Q: What surface does this minibinder cover on its target, a bacterial START-like domain-containing protein?

The target sequence is: MKEKFELEYLLKTSLRVLDNMIGSPSGLSEWFADNVTVRDDMYSFEWDGAIEKARLLTRKMNSKMKFKWVEDEENEDDYYFEMNIDIDPMTGIASLKIVDFGFPEDIESAKMLWEQQINDLKRIIGA

The starting binder, 64 residues long, is: MPISPRGRYARLFAAEAVLEREARGLAPDSPEQAQLDRDVLERFRERHGDAAYERLIRQAEARQ

Backbone model:
């Protein structure tokens, strides 16, 4: 049984920059995967030559991208992953909140992978 | 499409192996490291199933 976990990262950037980076195939290709393509609501993420497909469940401009892996859809499992962005207008500090699922034994490893990807994002946007 | 959707599983396994080695402070290329990597792989297979394991193994072979 996979368990939900959440991560939050604070970034000195604009909400528009973050939305471009999470809300488009080209943006996601800069930091999340080696390459990202989309047809309709089906996203294809490439890592090390392997393609992983996920369906976009929710897109909310300047706010949210929520995905369901095709493997989880085929198994009729209730798992997903999502990226939530927001900004504090008083400080100008943005947040990127991750919701994901993993077996208990995988969660530390999954957090390490997210940290590596977020570090790449920070380098690309200069945050 | 190519047969290997192992991108996610290979990355997860590699991350787990790194974390386990660091937690134990093992020397690179030591027999203890090799045994740990085998143990981590076996636990990964038990958790994710034979299909995920086979995909992981095919990706490792292709990179050689």
């Amino acid at each position: 049984m996979k368990e939900k976990f959440e991560l939050e990262y604070l970034l000195k950037t604009s909400l528009r920059v973050l939305d471009n980076m999470i809300g488009s195939p080209s943006g996601l290709s800069e930091w999340f995967a080696d390459n990202v393509t989309v047809r309709d609501d089906m996203y294809s993420f490439e890592w090390d030559g392997a393609i992983e497909k996920a369906r976009l469940l929710t897109r909310k401009m300047n706010s949210k991208m929520k995905f369901k892996w095709v493997e989880d859809e085929e198994n009729e499992d209730d798992y997903y992953f999502e990226m939530n962005i927001d900004i504090d207008p008083m400080t100008g500090i943005a947040s990127l909140k991750i919701v994901d699922f993993g077996f208990p034994e995988d969660i530390e490893s999954a957090k390490m992978l997210w940290e590596q990807q977020i570090n790449d994002l920070k380098r690309i946007i200069g945050a | 499409m190519p047969i290997s959707p192992r991108g996610r599983y290979a990355r997860l396994f590699a991350a787990e192996a790194v974390l386990e080695r660091e937690a134990r402070g093992l020397a690179p290329d030591s027999p203890e490291q090799a045994q740990l990597d085998r143990d981590v792989l076996e636990r990964f297979r038990e958790r994710h199933g034979d299909a995920a394991y086979e995909r992981l193994i095919r990706q490792a072979e292709a990179r050689q």

A: It covers a largely acidic patch, including target residues E52, E71 and D106, with nonpolar footholds at W47, W69, F103, M112 and L113. The binder's first helix makes most of the contacts, supported by its second and third. All structures and binding outcomes here are computational predictions rather than measurements.

Q: What does P5→M do? This binder proline sits in a loop and has no lasting contact with the target.

A: Computed binding is essentially unchanged, so the starting sequence remains the working design. The methionine only grazes target D48, probably too lightly for its longer side chain to matter.

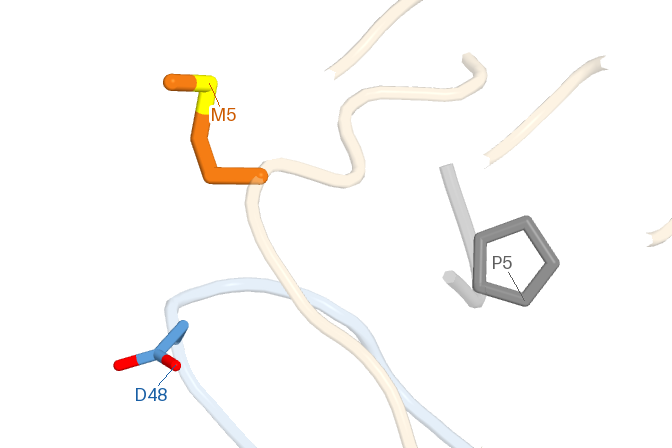
P5→M near target D48, with the old binder laid onto the new pose; in close-ups the old side chain is gray, the new one orange and target residues blue. Only one of the repeated predictions is pictured each time, with dashes for its possible hydrogen bonds; the text goes by what most predictions agree on, which may be fewer bonds.

Q: And E16→N, in the first helix? The glutamate lies close to target D106 and has a backbone hydrogen bond with target S109.

A: This is predicted to boost binding, and the variant becomes the working design. N16 keeps the backbone bond and adds hydrogen bonds to target D106 and S109. The likely benefit is that a neutral amide replaces repulsion between two negative charges with a polar partnership. That seems to outweigh the packing lost between binder R8 and target W47, and between binder L12 and target A110.

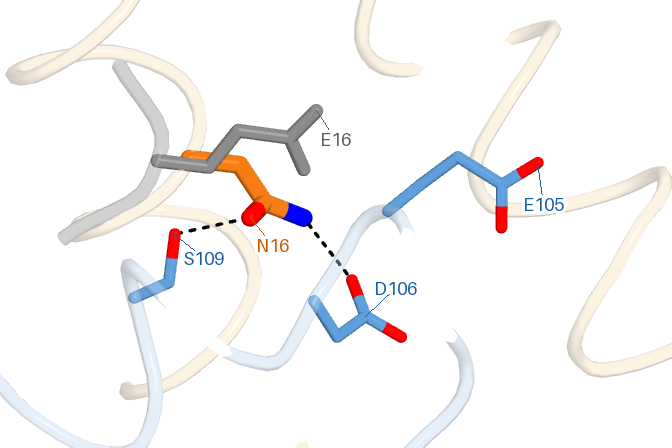
E16→N with target E105, D106 and S109.

Q: What about R6→K, Y9→R and L12→P together? Loop residue R6 rests on target D48 and hydrogen-bonds to its backbone. In the first helix, Y9 lies against and hydrogen-bonds to target E71, while L12 touches target D106 and S109.

A: Computed binding goes down sharply, and no reliable bound arrangement emerges. Proline lacks the backbone NH that a helix uses for hydrogen bonding, so it may distort the main binding helix, but the three effects cannot be separated.

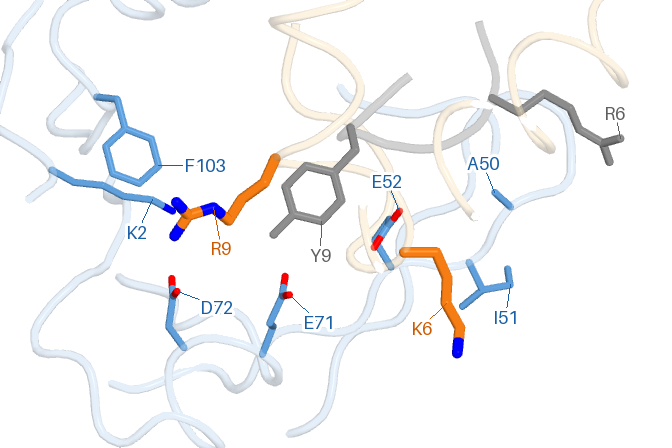
R6→K and Y9→R laid onto the earlier pose, near target K2, E52, E71 and F103.

Q: How does Q59→Y fare? This third-helix glutamine lightly brushes target A50 and E52.

A: Predicted binding stays about level, and Q59 is retained. The tyrosine finds no steady partner. Binder R8 regains its packing with target W47, and binder L12 with target A110, without an evident net benefit.

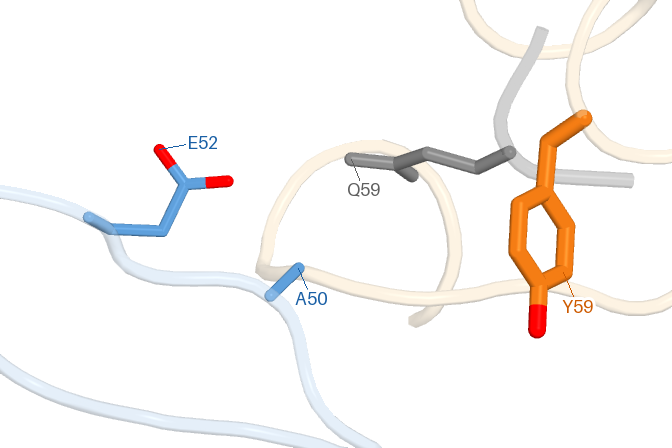
Q59→Y with target A50 and E52.

Q: What happens with R8→M and R11→I in the first helix? R8 forms salt bridges with target E52 and E71, has a backbone hydrogen bond with E52, and leans on E52 and W69. Binder R11 lies against target W47 and L113.

A: The pair is predicted to diminish binding greatly, leaving the binder's placement uncertain. Both replacements are nonpolar, and methionine cannot reproduce the salt bridges. Losing positive charge beside an acidic surface is a plausible cause, though either substitution could be responsible.

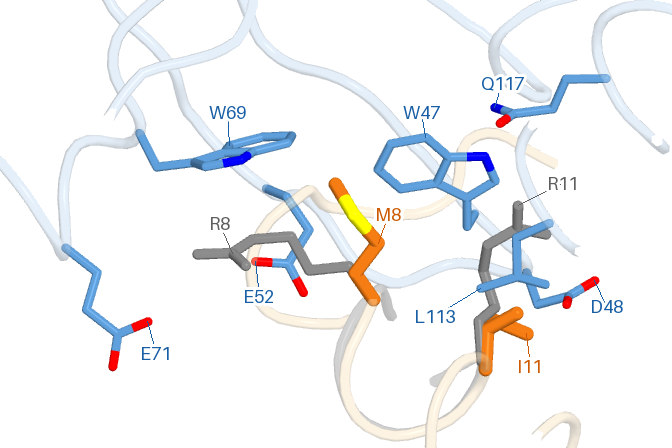
R8→M and R11→I laid onto the earlier pose, near target W47, E52, W69, E71 and L113.

Q: Suppose those arginines, with the same partners, change as R8→L and R11→A, alongside H48→F. In the second helix, H48 touches target F103 and hydrogen-bonds to target D106.

A: Computed binding falls steeply, with no dependable pose to inspect. Leucine has no charge, alanine has little reach, and phenylalanine cannot make histidine's hydrogen bond. Any of these losses might contribute.

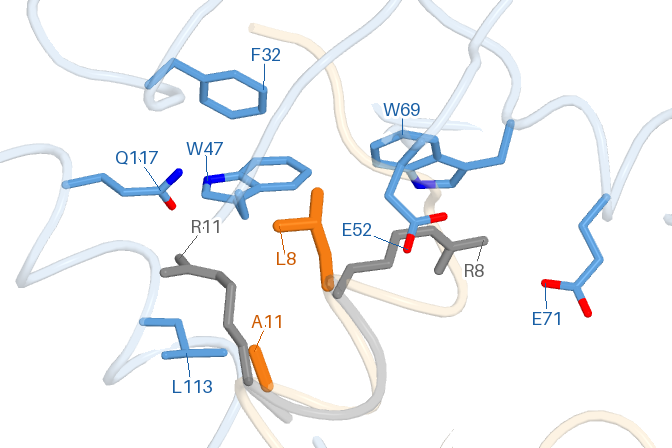
R8→L and R11→A laid onto the earlier pose, near target W47, E52, W69, E71 and L113.

Q: What about P5→N? In the working design, this loop proline just brushes target D48.

A: There is no appreciable change in predicted binding, so proline stays. Asparagine makes the same glancing contact. With methionine also making little difference, position 5 appears peripheral to the interface.

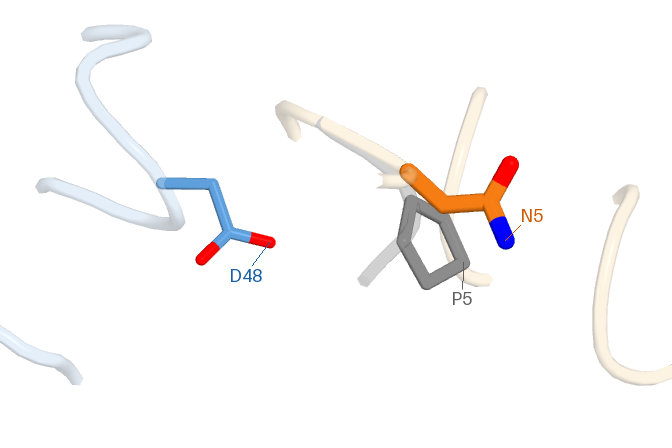
P5→N with target D48.

Q: And R6→E with Y9→R? R6 holds the backbone of target D48, and Y9 hydrogen-bonds to target E71.

A: A large drop in binding is predicted, and the binder cannot be placed with confidence. Glutamate may be repelled by target D48, while arginine, despite its complementary charge, may not fit against target E71 as the tyrosine ring does. Y9→R also appears in an earlier losing variant, but never alone.

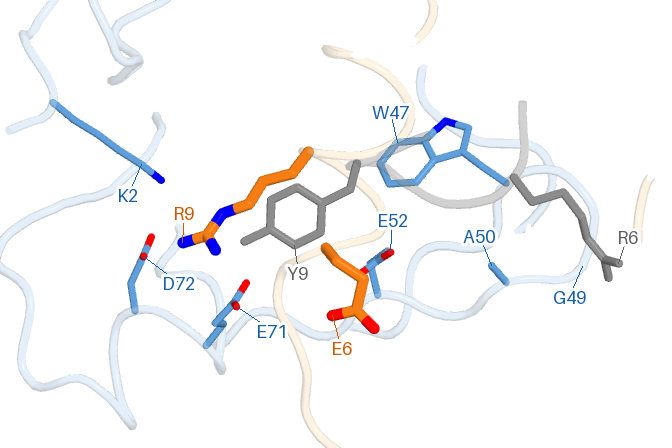
R6→E and Y9→R laid onto the earlier pose, near target K2, W47, E52 and E71.

Q: What do R8→L, A15→L and R47→L do? R8 pairs with target E52 and E71, and first-helix A15 sits against target S109 and L113. R47, in the binder's second helix, touches target F103 and E105 and forms a salt bridge with D106.

A: Together they are predicted to diminish binding severely, and no trustworthy complex results. The variant removes salt-bridging side chains from both acidic regions, and leucine may be too bulky for the space alanine occupies. Their individual shares are unknown.

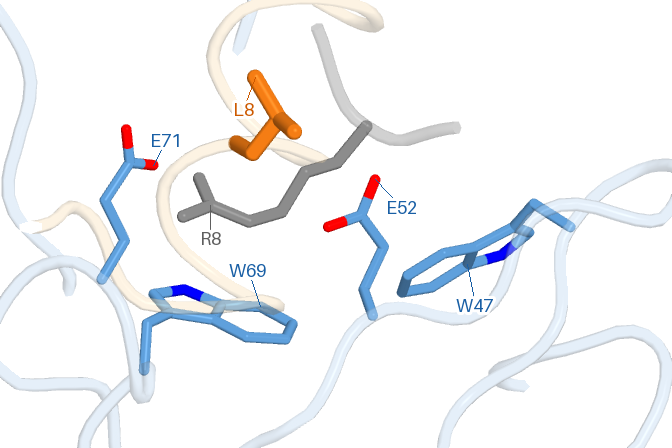
R8→L laid onto the earlier pose, with target W47, E52, W69 and E71.

Q: How about R6→N, L12→K and L19→W? R6 contacts target D48, and L12 contacts target D106 and S109. L19, farther along the binder's first helix, nestles against target E108, S109 and M112.

A: Computed binding goes far down, and the pose is too uncertain to assign new contacts. Asparagine may not reach as far as arginine, lysine puts a charge where a nonpolar side chain sat, and tryptophan could crowd the target helix. None is isolated here.

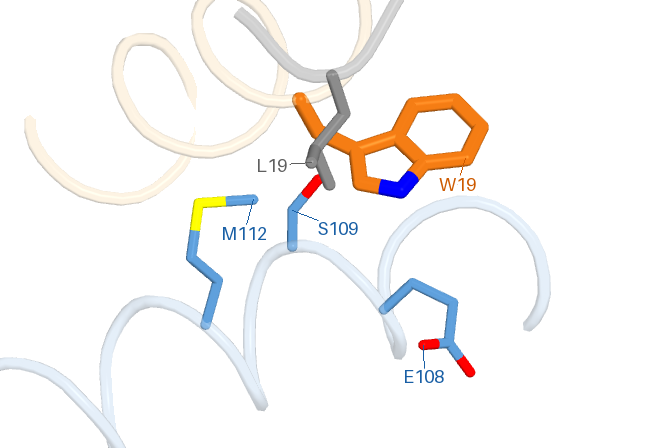
L19→W with target E108, S109 and M112.

Q: What follows from L12→V with R47→F? Both original residues meet target D106, the leucine through packing and the arginine through a salt bridge.

A: This variant is predicted to diminish binding substantially, with no well-defined docking. Phenylalanine cannot pair with an acid, and valine is shorter than leucine, so both could loosen the hold around target D106.

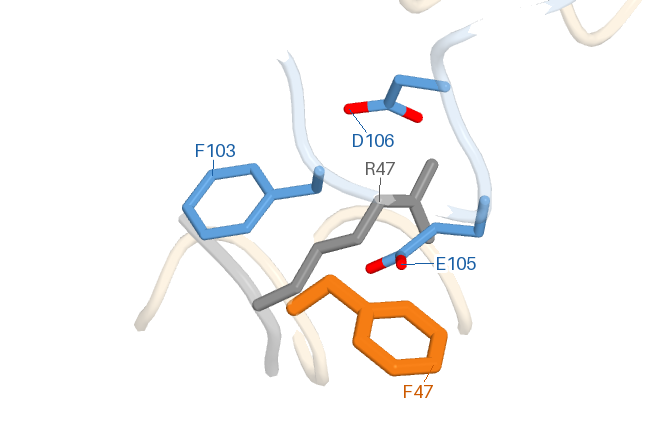
R47→F with target F103, E105 and D106.

Q: And H48→F alone, changing the histidine that meets target F103 and D106?

A: That single substitution sends computed binding sharply down. No convincing pose remains, so the explanation is an inference: an aromatic ring beside target F103 seems insufficient without a hydrogen bond to target D106. This change could also account for the earlier triple variant that contains it, although that does not clear the other two substitutions.

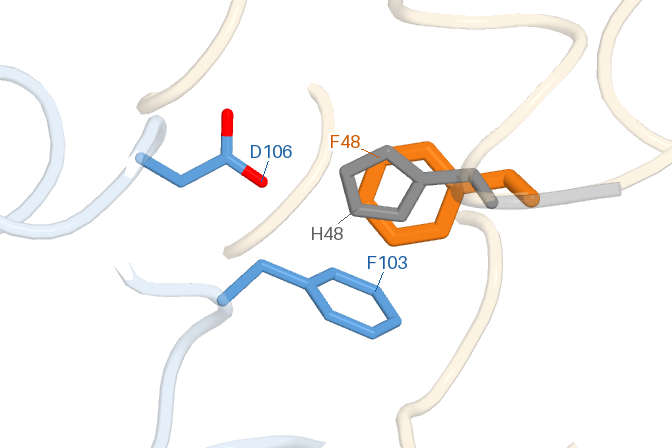
H48→F laid onto the earlier pose, with target F103 and D106.

Q: What about A10→G and F13→W in the first helix, plus A27→P in a loop? None of the original residues contacts the target consistently.

A: The combination is predicted to boost binding, and all three join N16 in the working design. The new residues make no steady target contacts either. Elsewhere, binder R8, R55 and Q59 gain packing against target W47, E71 and A50 respectively, while R8 loses its salt bridge with target E52. Proline might stiffen the loop, or tryptophan adjust how the helices sit, but the contacts do not establish a cause.

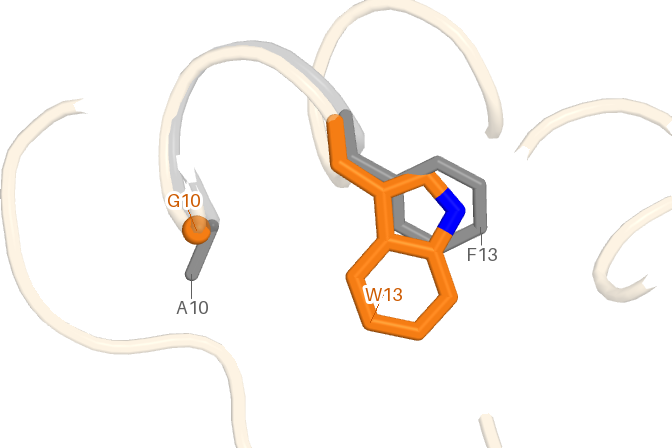
A10→G and F13→W, with no target residue near enough to draw.

Q: What does S30→T do? This binder loop serine also has no steady target partner.

A: Computed binding drops heavily and the binding pose becomes unreliable, so serine stays. Interface contacts do not explain this. Threonine's extra methyl group might disturb the loop's shape or the start of the next helix.

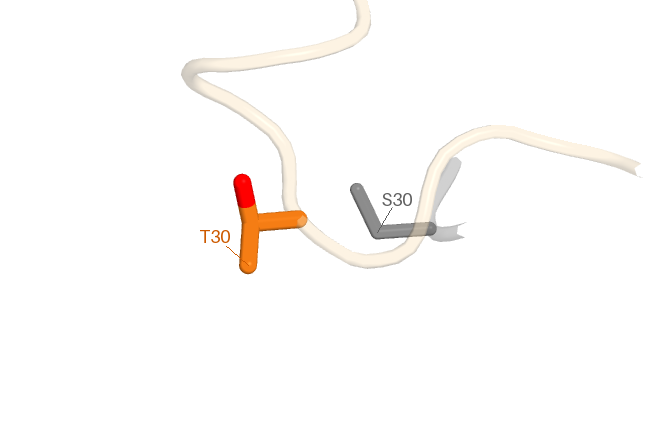
S30→T laid onto the earlier pose, with no target residue near enough to draw.

Q: And L36→V with E42→V? Both sit in the binder's second helix without lasting target contacts.

A: Computed binding goes up, and both substitutions enter the working design. Neither valine engages the target steadily. Binder R8 loses its backbone hydrogen bond with target E52, and binder R55 its packing against target E71, so the contacts leave the gain unexplained. An effect within the binder's own fold is possible.

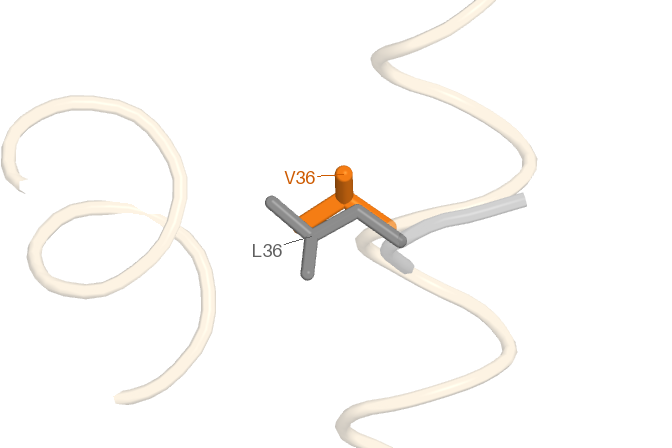
L36→V, with no target residue near enough to draw.

Q: How does L12→V fare by itself? The leucine now rests against target D106.

A: It is predicted to diminish binding greatly. Valine only skims target D106 and S109. Binder G7 loses a backbone hydrogen bond with target W47, and binder R8 and Y9 lose packing against target W47 and E71 respectively. New contacts from binder S4 to target D48 and binder R6 to target D34 do not compensate. A shorter side chain that branches near the backbone probably seats the helix less well.

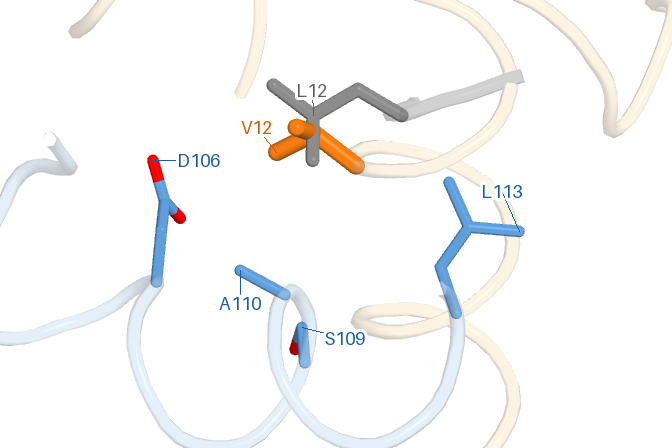
L12→V with target D106, S109, A110 and L113.

Q: And L12→H, replacing that same leucine beside target D106?

A: Computed binding goes down, though less than with valine, and leucine is kept. Histidine lies against target A110 and L113 instead, while binder N16 loses its backbone hydrogen bond with target S109. The ring may fill the space better than valine while still matching it less well than leucine.

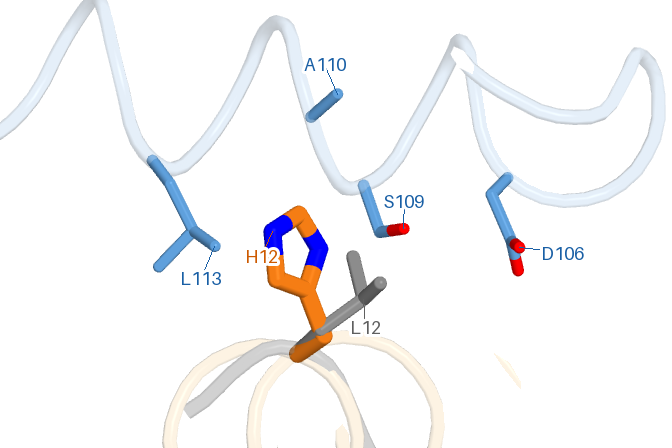
L12→H with target D106, S109, A110 and L113.

Q: Which design comes out best overall?

A: The working design carrying A10→G, F13→W, E16→N, A27→P, L36→V and E42→V. Its predicted binding is far better than the start's, and its interface is modelled with confidence.

Its sequence is: MPISPRGRYGRLWAANAVLEREARGLPPDSPEQAQVDRDVLVRFRERHGDAAYERLIRQAEARQ

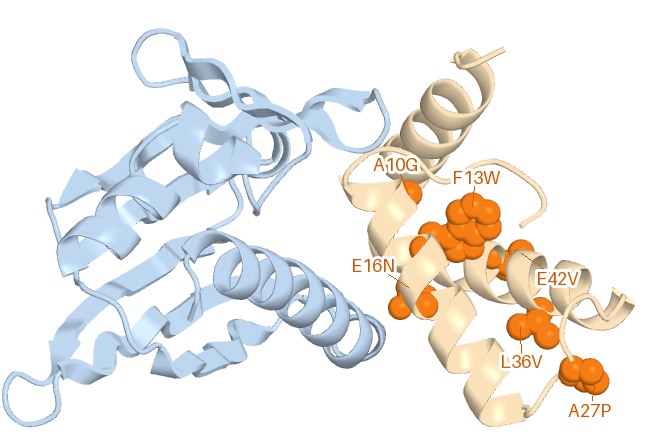
The final complex, with the target pale blue, the binder pale orange and side chains that differ from the start as orange spheres.

Q: So what does this target want from a binder?

A: The predictions favor positive charges and hydrogen-bond donors facing its acids. Binder R8 pairs with target E71, binder R55 with target E52 and E71, and binder R47 with target D106. Binder R6 hydrogen-bonds to the backbone of target D48, and binder Y9 to target E71. None of these five is changed alone, so their individual importance is inferred. The evidence is more direct around target D106, where the binder does better with neutral, polar N16, hydrogen-bonding H48 and the nonpolar shape of L12.

Packing completes the modelled interface: the binder's long R8 and R11 side chains lie on target W47, its small A15 meets target S109 and L113, and its L19 covers target M112. The predictions argue against an acid at binder position 16, phenylalanine at 48, valine or histidine at 12, and combinations that trade interface arginines for nonpolar residues. Position 5 appears tolerant, but residues away from the interface still need care: the predictions favor the two retained groups of substitutions there and strongly disfavor S30→T.